Nanobody design against a Ruminococcus polymorphic toxin type 50 domain-containing protein

Target sequence: MPEKISGKSLISGADSGIIRDERIVNAVSAGEISLKLNPEKQNAHILSAPGYDPAENKSYFTISLEEIQEIVNQYYGTGEVTIGRNGIKNAKEYITVPYDLGVCVTKSGEILGKTNRFRVHYSKSRTHAVPAKKEEQE

Starting nanobody, numbered sequentially along the chain: QVQLVETGGGLVQAGGSLRLSCATSGFTVSTKIMGWYRQAPGKERELVASIRISGIADYADSVKGRFTISRDNAKNTISLEMNSLKPDDTAVYYCNIAIITPRRKLNWGQGTQVTVSS

In silico complex, binder last:
Amino acid sequence: MPEKISGKSLISGADSGIIRDERIVNAVSAGEISLKLNPEKQNAHILSAPGYDPAENKSYFTISLEEIQEIVNQYYGTGEVTIGRNGIKNAKEYITVPYDLGVCVTKSGEILGKTNRFRVHYSKSRTHAVPAKKEEQE
Amino acid sequence: QVQLVETGGGLVQAGGSLRLSCATSGFTVSTKIMGWYRQAPGKERELVASIRISGIADYADSVKGRFTISRDNAKNTISLEMNSLKPDDTAVYYCNIAIITPRRKLNWGQGTQVTVSS
């Protein structure tokens, strides 16, 4: 399967020091899921984007789509991957970075706070990321 | 193909300074969130400084104000300037991509030993 290179950094397994989940790597290489964020889906989760509607009570990033894309390119397959009933084509992955990049909001609109953790919703054409609640610590 | 080589460690008196350097090959530091980790004997490796793709730096509380991470895109290197060193800073220092996710193994360089005598 051809690797997608469309003006973005190289996303194959060539990066040093990174061992990625084979299921995600293979699915990307096979074209079953894409690392490219879908702008329409992603902008609904970016505070500064025109697609963000605070009345929808969505968790939101405080960084740009371009920065989210770069982080996904760096981190894919390194987090906690879950593959549900629909198989790899709808896989999800939780990823944690070393700084807060978004805010979690509940369905009722309660702001839970800043987070450095997010979940990628993989798809063939509508991949996007959503801020997720930090893991609890003792 | 890809290598991380840490240099600049040594023995220094408390209150002293050192500058660490990380030479990288096989990838581009300007497109990565990069970091410096350290590991003291018997302890877990910990991330102490990171530099975002934007160039903004983030630090662990234990080193904030004393350590400065920097990146030279032309040389494809990252550096760690360490001032006001304390015995508690004694560790092997490693560079790598900055990652917190516990389900991952990173390929590490040899590291560089920093020893701070009291």

All structures and binding outcomes here come from computation, not measurement.

How does S50E, in the nanobody's CDR2, compare with the starting design?

Prediction: It scores far below the start. Ser50 rests against the target's Pro98, whereas the glutamate variant cannot be placed reliably on the target. A longer, charged side chain may be hard to accommodate beside the nonpolar proline ring.

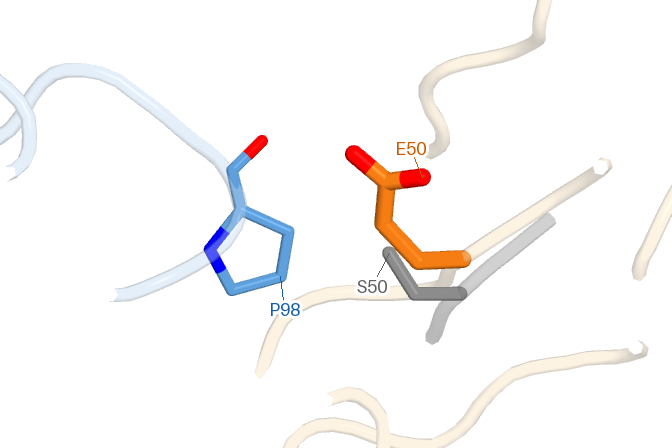
S50E beside target Pro98, with the old side chain gray, the new one orange and target residues blue. Each close-up shows one of several predicted models, with close polar atoms joined by dashes; a bond that most other predictions lack is treated as absent in the text.

What does R104N in CDR3 do to the starting design?

Prediction: Predicted binding is improved, and this becomes the running best. Arg104 lies against the target's Ile19. Asn104 keeps that contact and adds a hydrogen bond to the Ile19 backbone, suggesting that a short amide suits this loop. The nanobody also shifts: its Thr101 bonds to the backbone of target Thr78, while its Ile33 leaves target Tyr75 and Pro98.

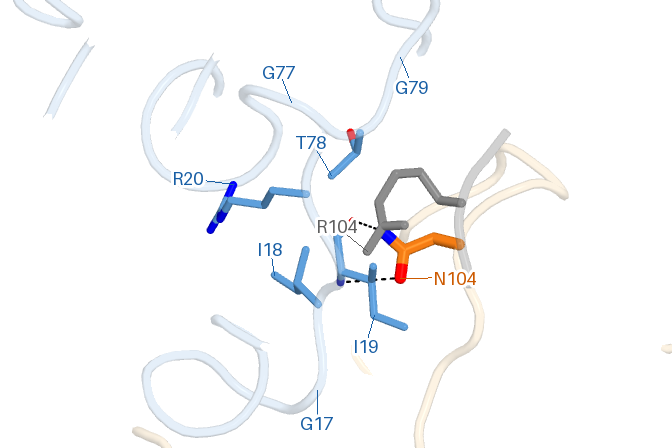
R104N near target Ile19, Thr78 and their neighbors.

With Asn104 in place, how does K32Y in CDR1 fare?

Prediction: It outperforms the running best in silico and is carried forward. Lys32 contacts only the target's Gln74, while Tyr32 reaches Ile18 as well. The broad aromatic ring probably covers this partly nonpolar surface better than a flexible, charged chain.

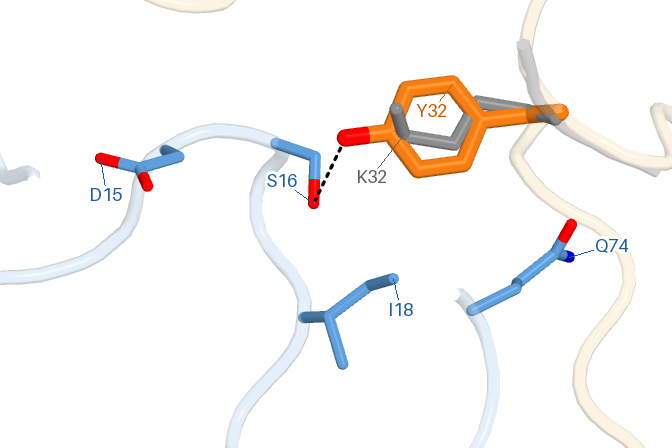
K32Y with target Asp15, Ser16, Ile18 and Gln74.

What happens with D58W in CDR2?

Prediction: The variant is predicted to bind much more weakly. Asp58 touches the target's Tyr99, but with tryptophan no dependable binding arrangement emerges. Although aromatic rings can stack, this one may be too bulky for the space.

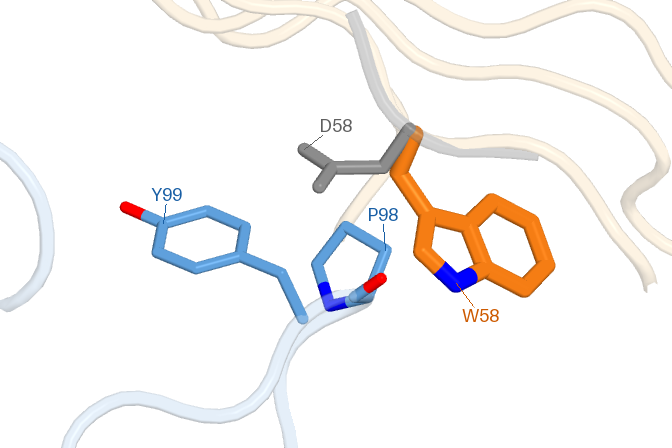
D58W overlaid on the earlier design's pose, near target Pro98 and Tyr99.

How does the replacement R52Y in CDR2 perform?

Prediction: Predicted binding is greatly reduced. In the running best, Arg52 forms a salt bridge with the target's Glu67 and lies along its Tyr99. Tyrosine cannot supply the positive charge, which may be why the variant finds no well-defined position.

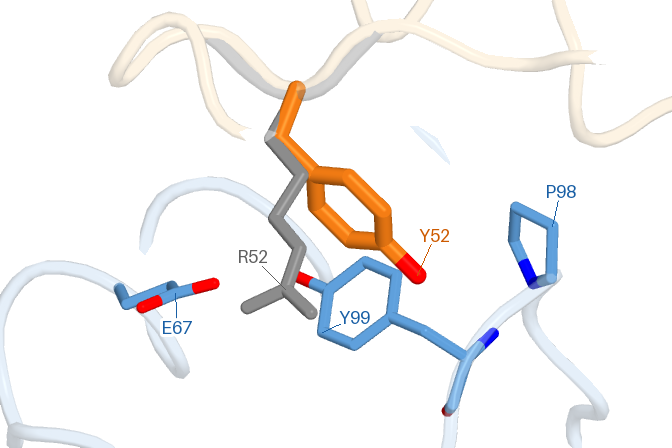
R52Y overlaid on the earlier design's pose, near target Glu67, Pro98 and Tyr99.

What is the effect of I33W in CDR1?

Prediction: It falls far below the running best. Ile33 sits against the target's Gln74 and hydrogen-bonds to it through the nanobody backbone. The tryptophan variant's placement is uncertain, perhaps because this spot depends on a particular side-chain shape.

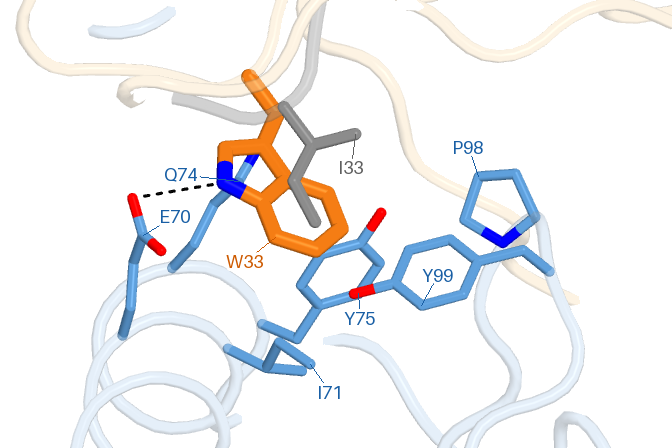
I33W among target Ile71, Gln74, Tyr75, Pro98 and Tyr99.

How does T31S/I99G, spanning CDR1 and CDR3, compare?

Prediction: The pair is predicted to bind more tightly and becomes the running best, joining Asn104 and Tyr32. Thr31 has no steady contact, whereas Ser31 meets the target's Gln74. Ile99 leans on target Ile18, whereas Gly99 only grazes target Tyr75, Ile95 and Thr96.

The nanobody settles differently, bringing its Tyr32 against target Asp15 and forming a backbone hydrogen bond from its Thr28 to that aspartate, while its Ile33 leaves target Gln74. Smaller side chains may permit this fit, but neither replacement can be credited alone.

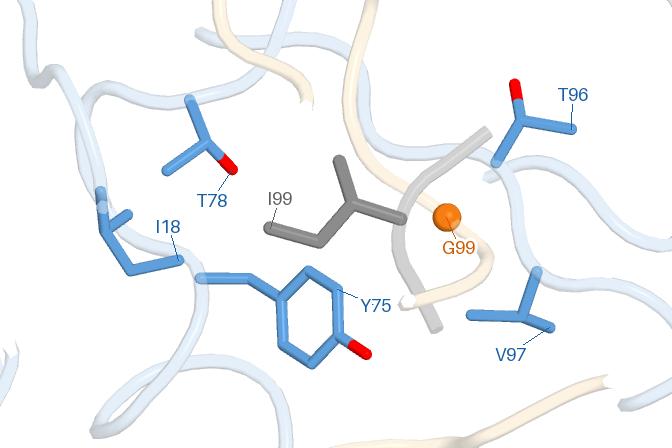
I99G with target Ile18, Tyr75, Thr78, Thr96 and Val97.

What does R52K do in this background?

Prediction: It underperforms by a wide margin in silico. Lysine keeps the positive charge, yet the model cannot settle on a complex. Charge alone therefore seems insufficient: arginine's reach and flat guanidinium group may be needed to pair with target Glu67 while resting on target Tyr99.

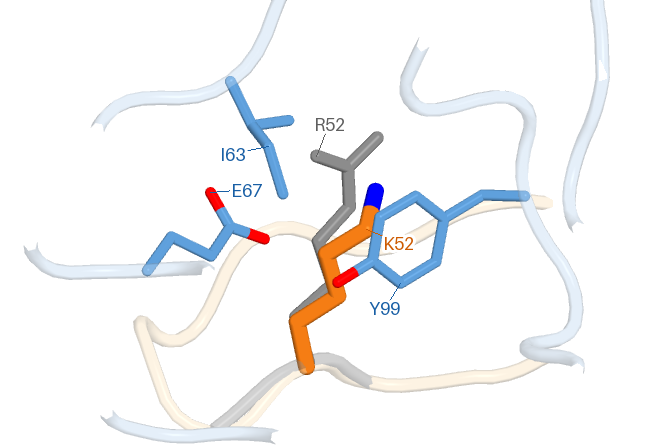
R52K overlaid on the earlier design's pose, near target Ile63, Glu67 and Tyr99.

How does S54A in CDR2 fare?

Prediction: Predicted binding is reduced. Ser54 brushes the target's Glu70, and Ala54 has no steady partner. Farther away, the nanobody's Phe27, Thr28 and Tyr32 lose contacts with target Asp15. The local change does not readily explain those losses.

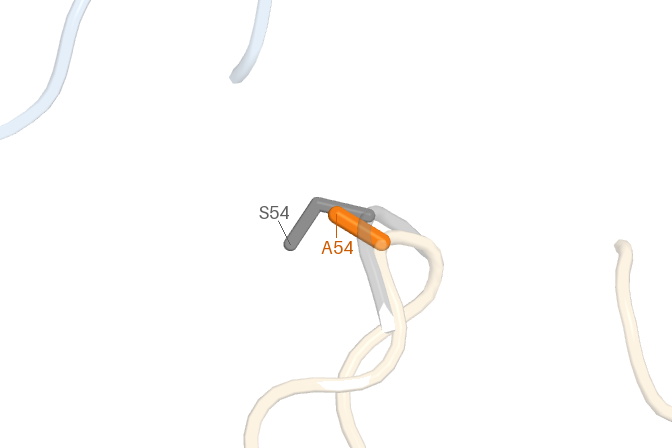
S54A, with no target residue close enough to be drawn.

What follows from T28N/S50M, in CDR1 and CDR2?

Prediction: The pair scores well below the running best, a large drop. Asn28 loses the backbone hydrogen bond that Thr28 makes to target Asp15. Met50 contacts target Pro98 and Tyr99, where Ser50 now only skims Pro98. The nanobody's Arg103 gains a salt bridge with target Asp21, but its Thr101 loses a backbone bond with target Thr78. The added contacts apparently fail to compensate, though the two replacements' effects cannot be separated.

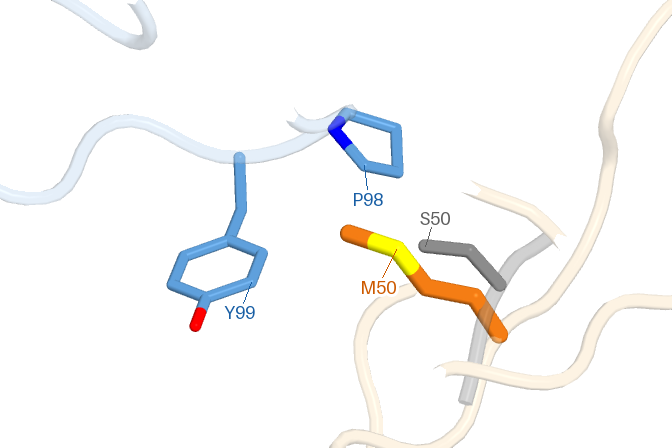
S50M beside target Pro98 and Tyr99.

What does N104L in CDR3 bring?

Prediction: The variant is predicted to bind more weakly. In the running best, Asn104 touches target Ile19 and hydrogen-bonds to the backbone of target Thr78. Leu104 merely rests against Thr78, and the nanobody's Phe27 and Thr28 lose hold of target Asp15. Leucine is similar in size to asparagine, so the missing polar group is a likely cause.

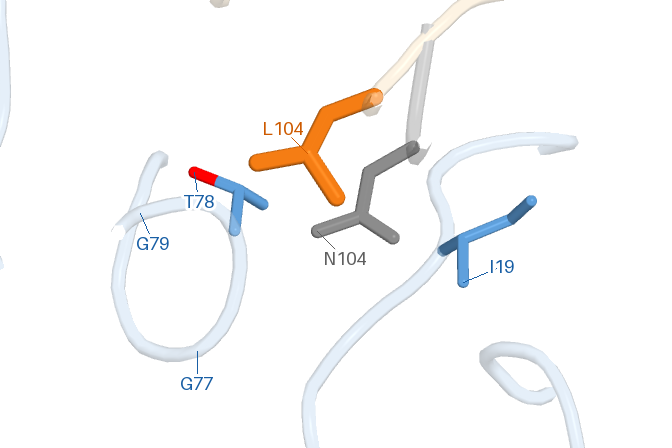
N104L with target Ile19, Gly77, Thr78 and Gly79.

How does Y32Q in CDR1 perform?

Prediction: Predicted binding drops sharply. Tyr32 now hydrogen-bonds to the target's Asp15 and Arg20 and nestles against Asp15, Ile18, Gln74 and Tyr75. Gln32 offers only a hydrogen bond to target Tyr75. Together with the earlier lysine, this suggests that the site favors a broad ring with a polar tip.

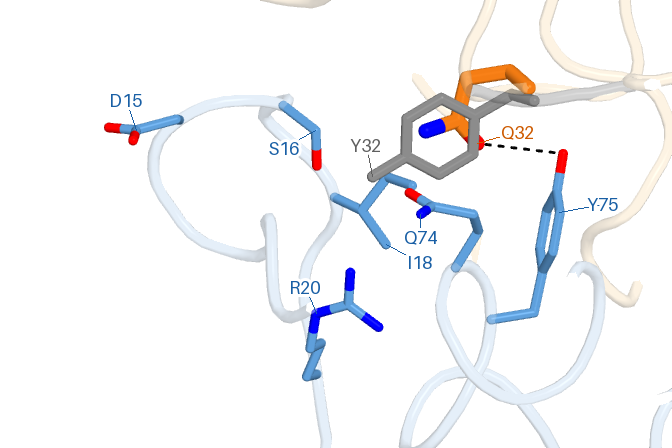
Y32Q with target Asp15, Ile18, Arg20, Gln74 and Tyr75.

What is the effect of I53V in CDR2?

Prediction: It scores far below the running best. Both Ile53 and Val53 contact the target's Glu70, but the nanobody shifts, and its Phe27 and Thr28 part from target Asp15 and its Ser31 from target Gln74. Isoleucine's extra carbon may help set the binding angle, though the local contacts leave the size of the loss unexplained.

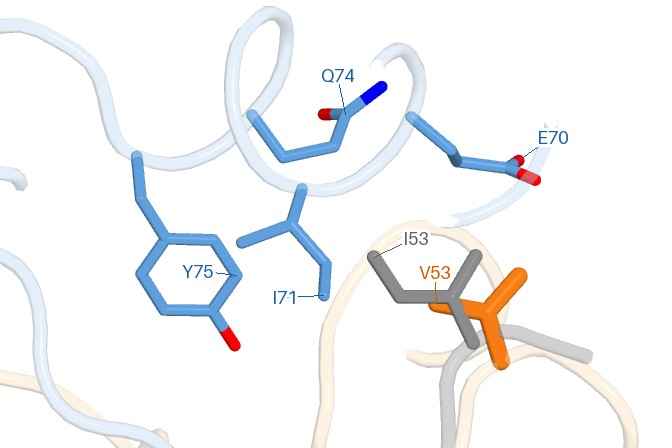
I53V beside target Glu70, Ile71, Gln74 and Tyr75.

How does I33L in CDR1 compare?

Prediction: Much weaker binding is expected. Ile33 now fits against the target's Tyr75, Val97 and Pro98, with a backbone hydrogen bond to Tyr75. Leucine is equally large and nonpolar, yet yields no trustworthy complex. Isoleucine's branching next to the backbone may matter here.

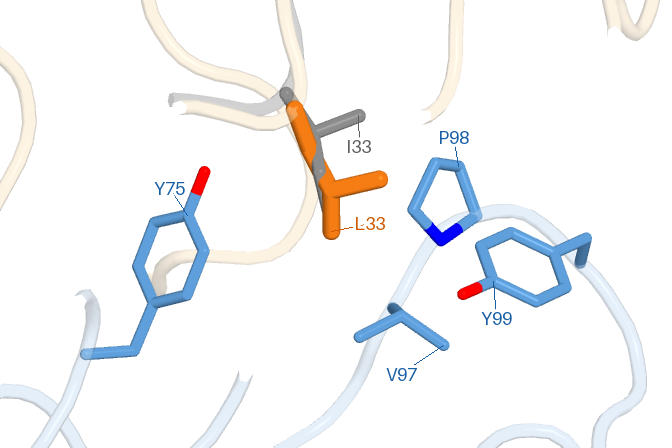
I33L with target Tyr75, Val97, Pro98 and Tyr99.

What happens with I33V/N104Y, in CDR1 and CDR3?

Prediction: The pair underperforms heavily in silico. Val33 keeps target Pro98 but loses Tyr75 and Val97, and its backbone bond moves to target Gln74. Tyr104 spreads over target Ile18, Tyr75 and Thr78 without asparagine's hydrogen bond. The nanobody shifts, and its Tyr32 no longer bonds to target Arg20. Either replacement could be responsible.

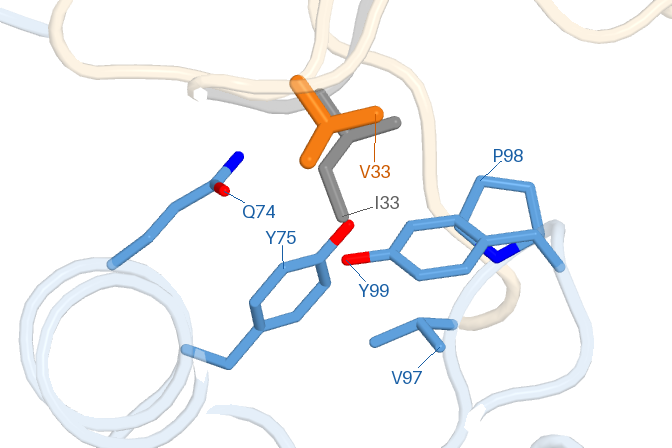
I33V with target Gln74, Tyr75, Val97, Pro98 and Tyr99.

How does R52Q/R103S, in CDR2 and CDR3, fare?

Prediction: Predicted binding is severely reduced, and the complex is too uncertain to assign contacts. Neutral Gln52 cannot reproduce Arg52's salt bridge to target Glu67, while Arg103 has only a glancing contact with target Ile19 to lose. The earlier replacements at position 52 make it the likelier cause, although R103S is never tested alone.

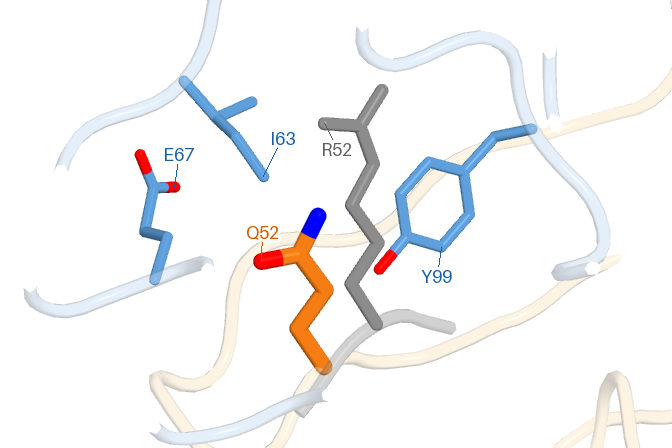
R52Q near target Ile63, Glu67 and Tyr99.

What does I53F/N104F, in CDR2 and CDR3, produce?

Prediction: It scores far below the running best. Phe53 extends beyond Ile53's contact with target Glu70 to reach Ile71 and Gln74. Phe104 touches target Thr78 but lacks Asn104's hydrogen bond and its contact with target Ile19. The nanobody shifts, loosening CDR1 from target Asp15 and Gln74. Added bulk may disturb the fit, but neither ring can be singled out.

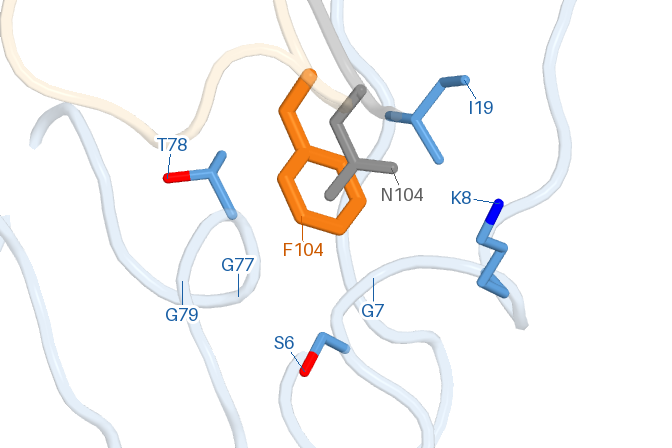
N104F with target Ile19, Gly77, Thr78 and Gly79.

What is the effect of S54D in CDR2?

Prediction: The variant is predicted to bind far more weakly. Where Ser54 lightly meets target Glu70, Asp54 puts a negative charge near target Glu67. The nanobody's Arg52 loses its salt bridge to that glutamate, and its Thr28 and Tyr32 lose contacts with target Asp15. Repulsion plausibly explains why aspartate costs more than alanine.

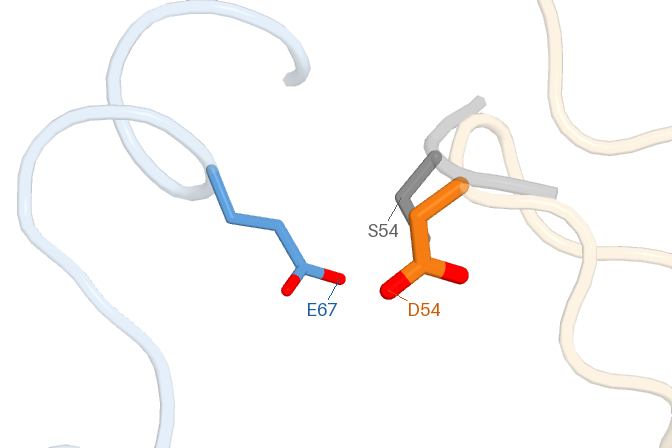
S54D near target Glu67.

The best design overall comes from round 7 and carries T31S/K32Y/I99G/R104N. It scores far above the start, with a confidently modelled interface.

Final sequence: QVQLVETGGGLVQAGGSLRLSCATSGFTVSSYIMGWYRQAPGKERELVASIRISGIADYADSVKGRFTISRDNAKNTISLEMNSLKPDDTAVYYCNIAGITPRNKLNWGQGTQVTVSS

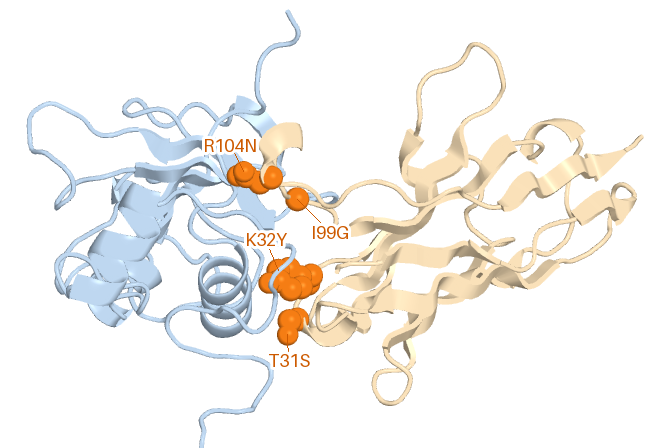
The whole final complex, with the target pale blue, the nanobody pale orange and the side chains that differ from the start as orange spheres.

In CDR1, the predictions favor tyrosine at position 32, bridging the target's Asp15 to Arg20 loop and its helix at Gln74 and Tyr75. They favor isoleucine at 33, against target Tyr75, Val97 and Pro98. The backbone bond from nanobody Thr28 to target Asp15 also appears worth preserving, since many weaker variants lose it.

In CDR2, they favor arginine at 52 for target Glu67 and Tyr99, isoleucine at 53 against target Glu70, and small, neutral serines at 50 and 54. In CDR3, they favor asparagine at 104 and the hydrogen bonds that it and Thr101 make to the backbone of target Thr78. Nanobody Ser31 and Gly99 are supported only as a pair.

The changes to avoid, on these predictions, are negative charge at nanobody positions 50 and 54, tryptophan at 33 or 58, and nonpolar side chains at 104. Even conservative replacements at 33, 52 and 53 are costly in the models, so precise shape and well-placed polar groups appear to matter more to this target than added bulk.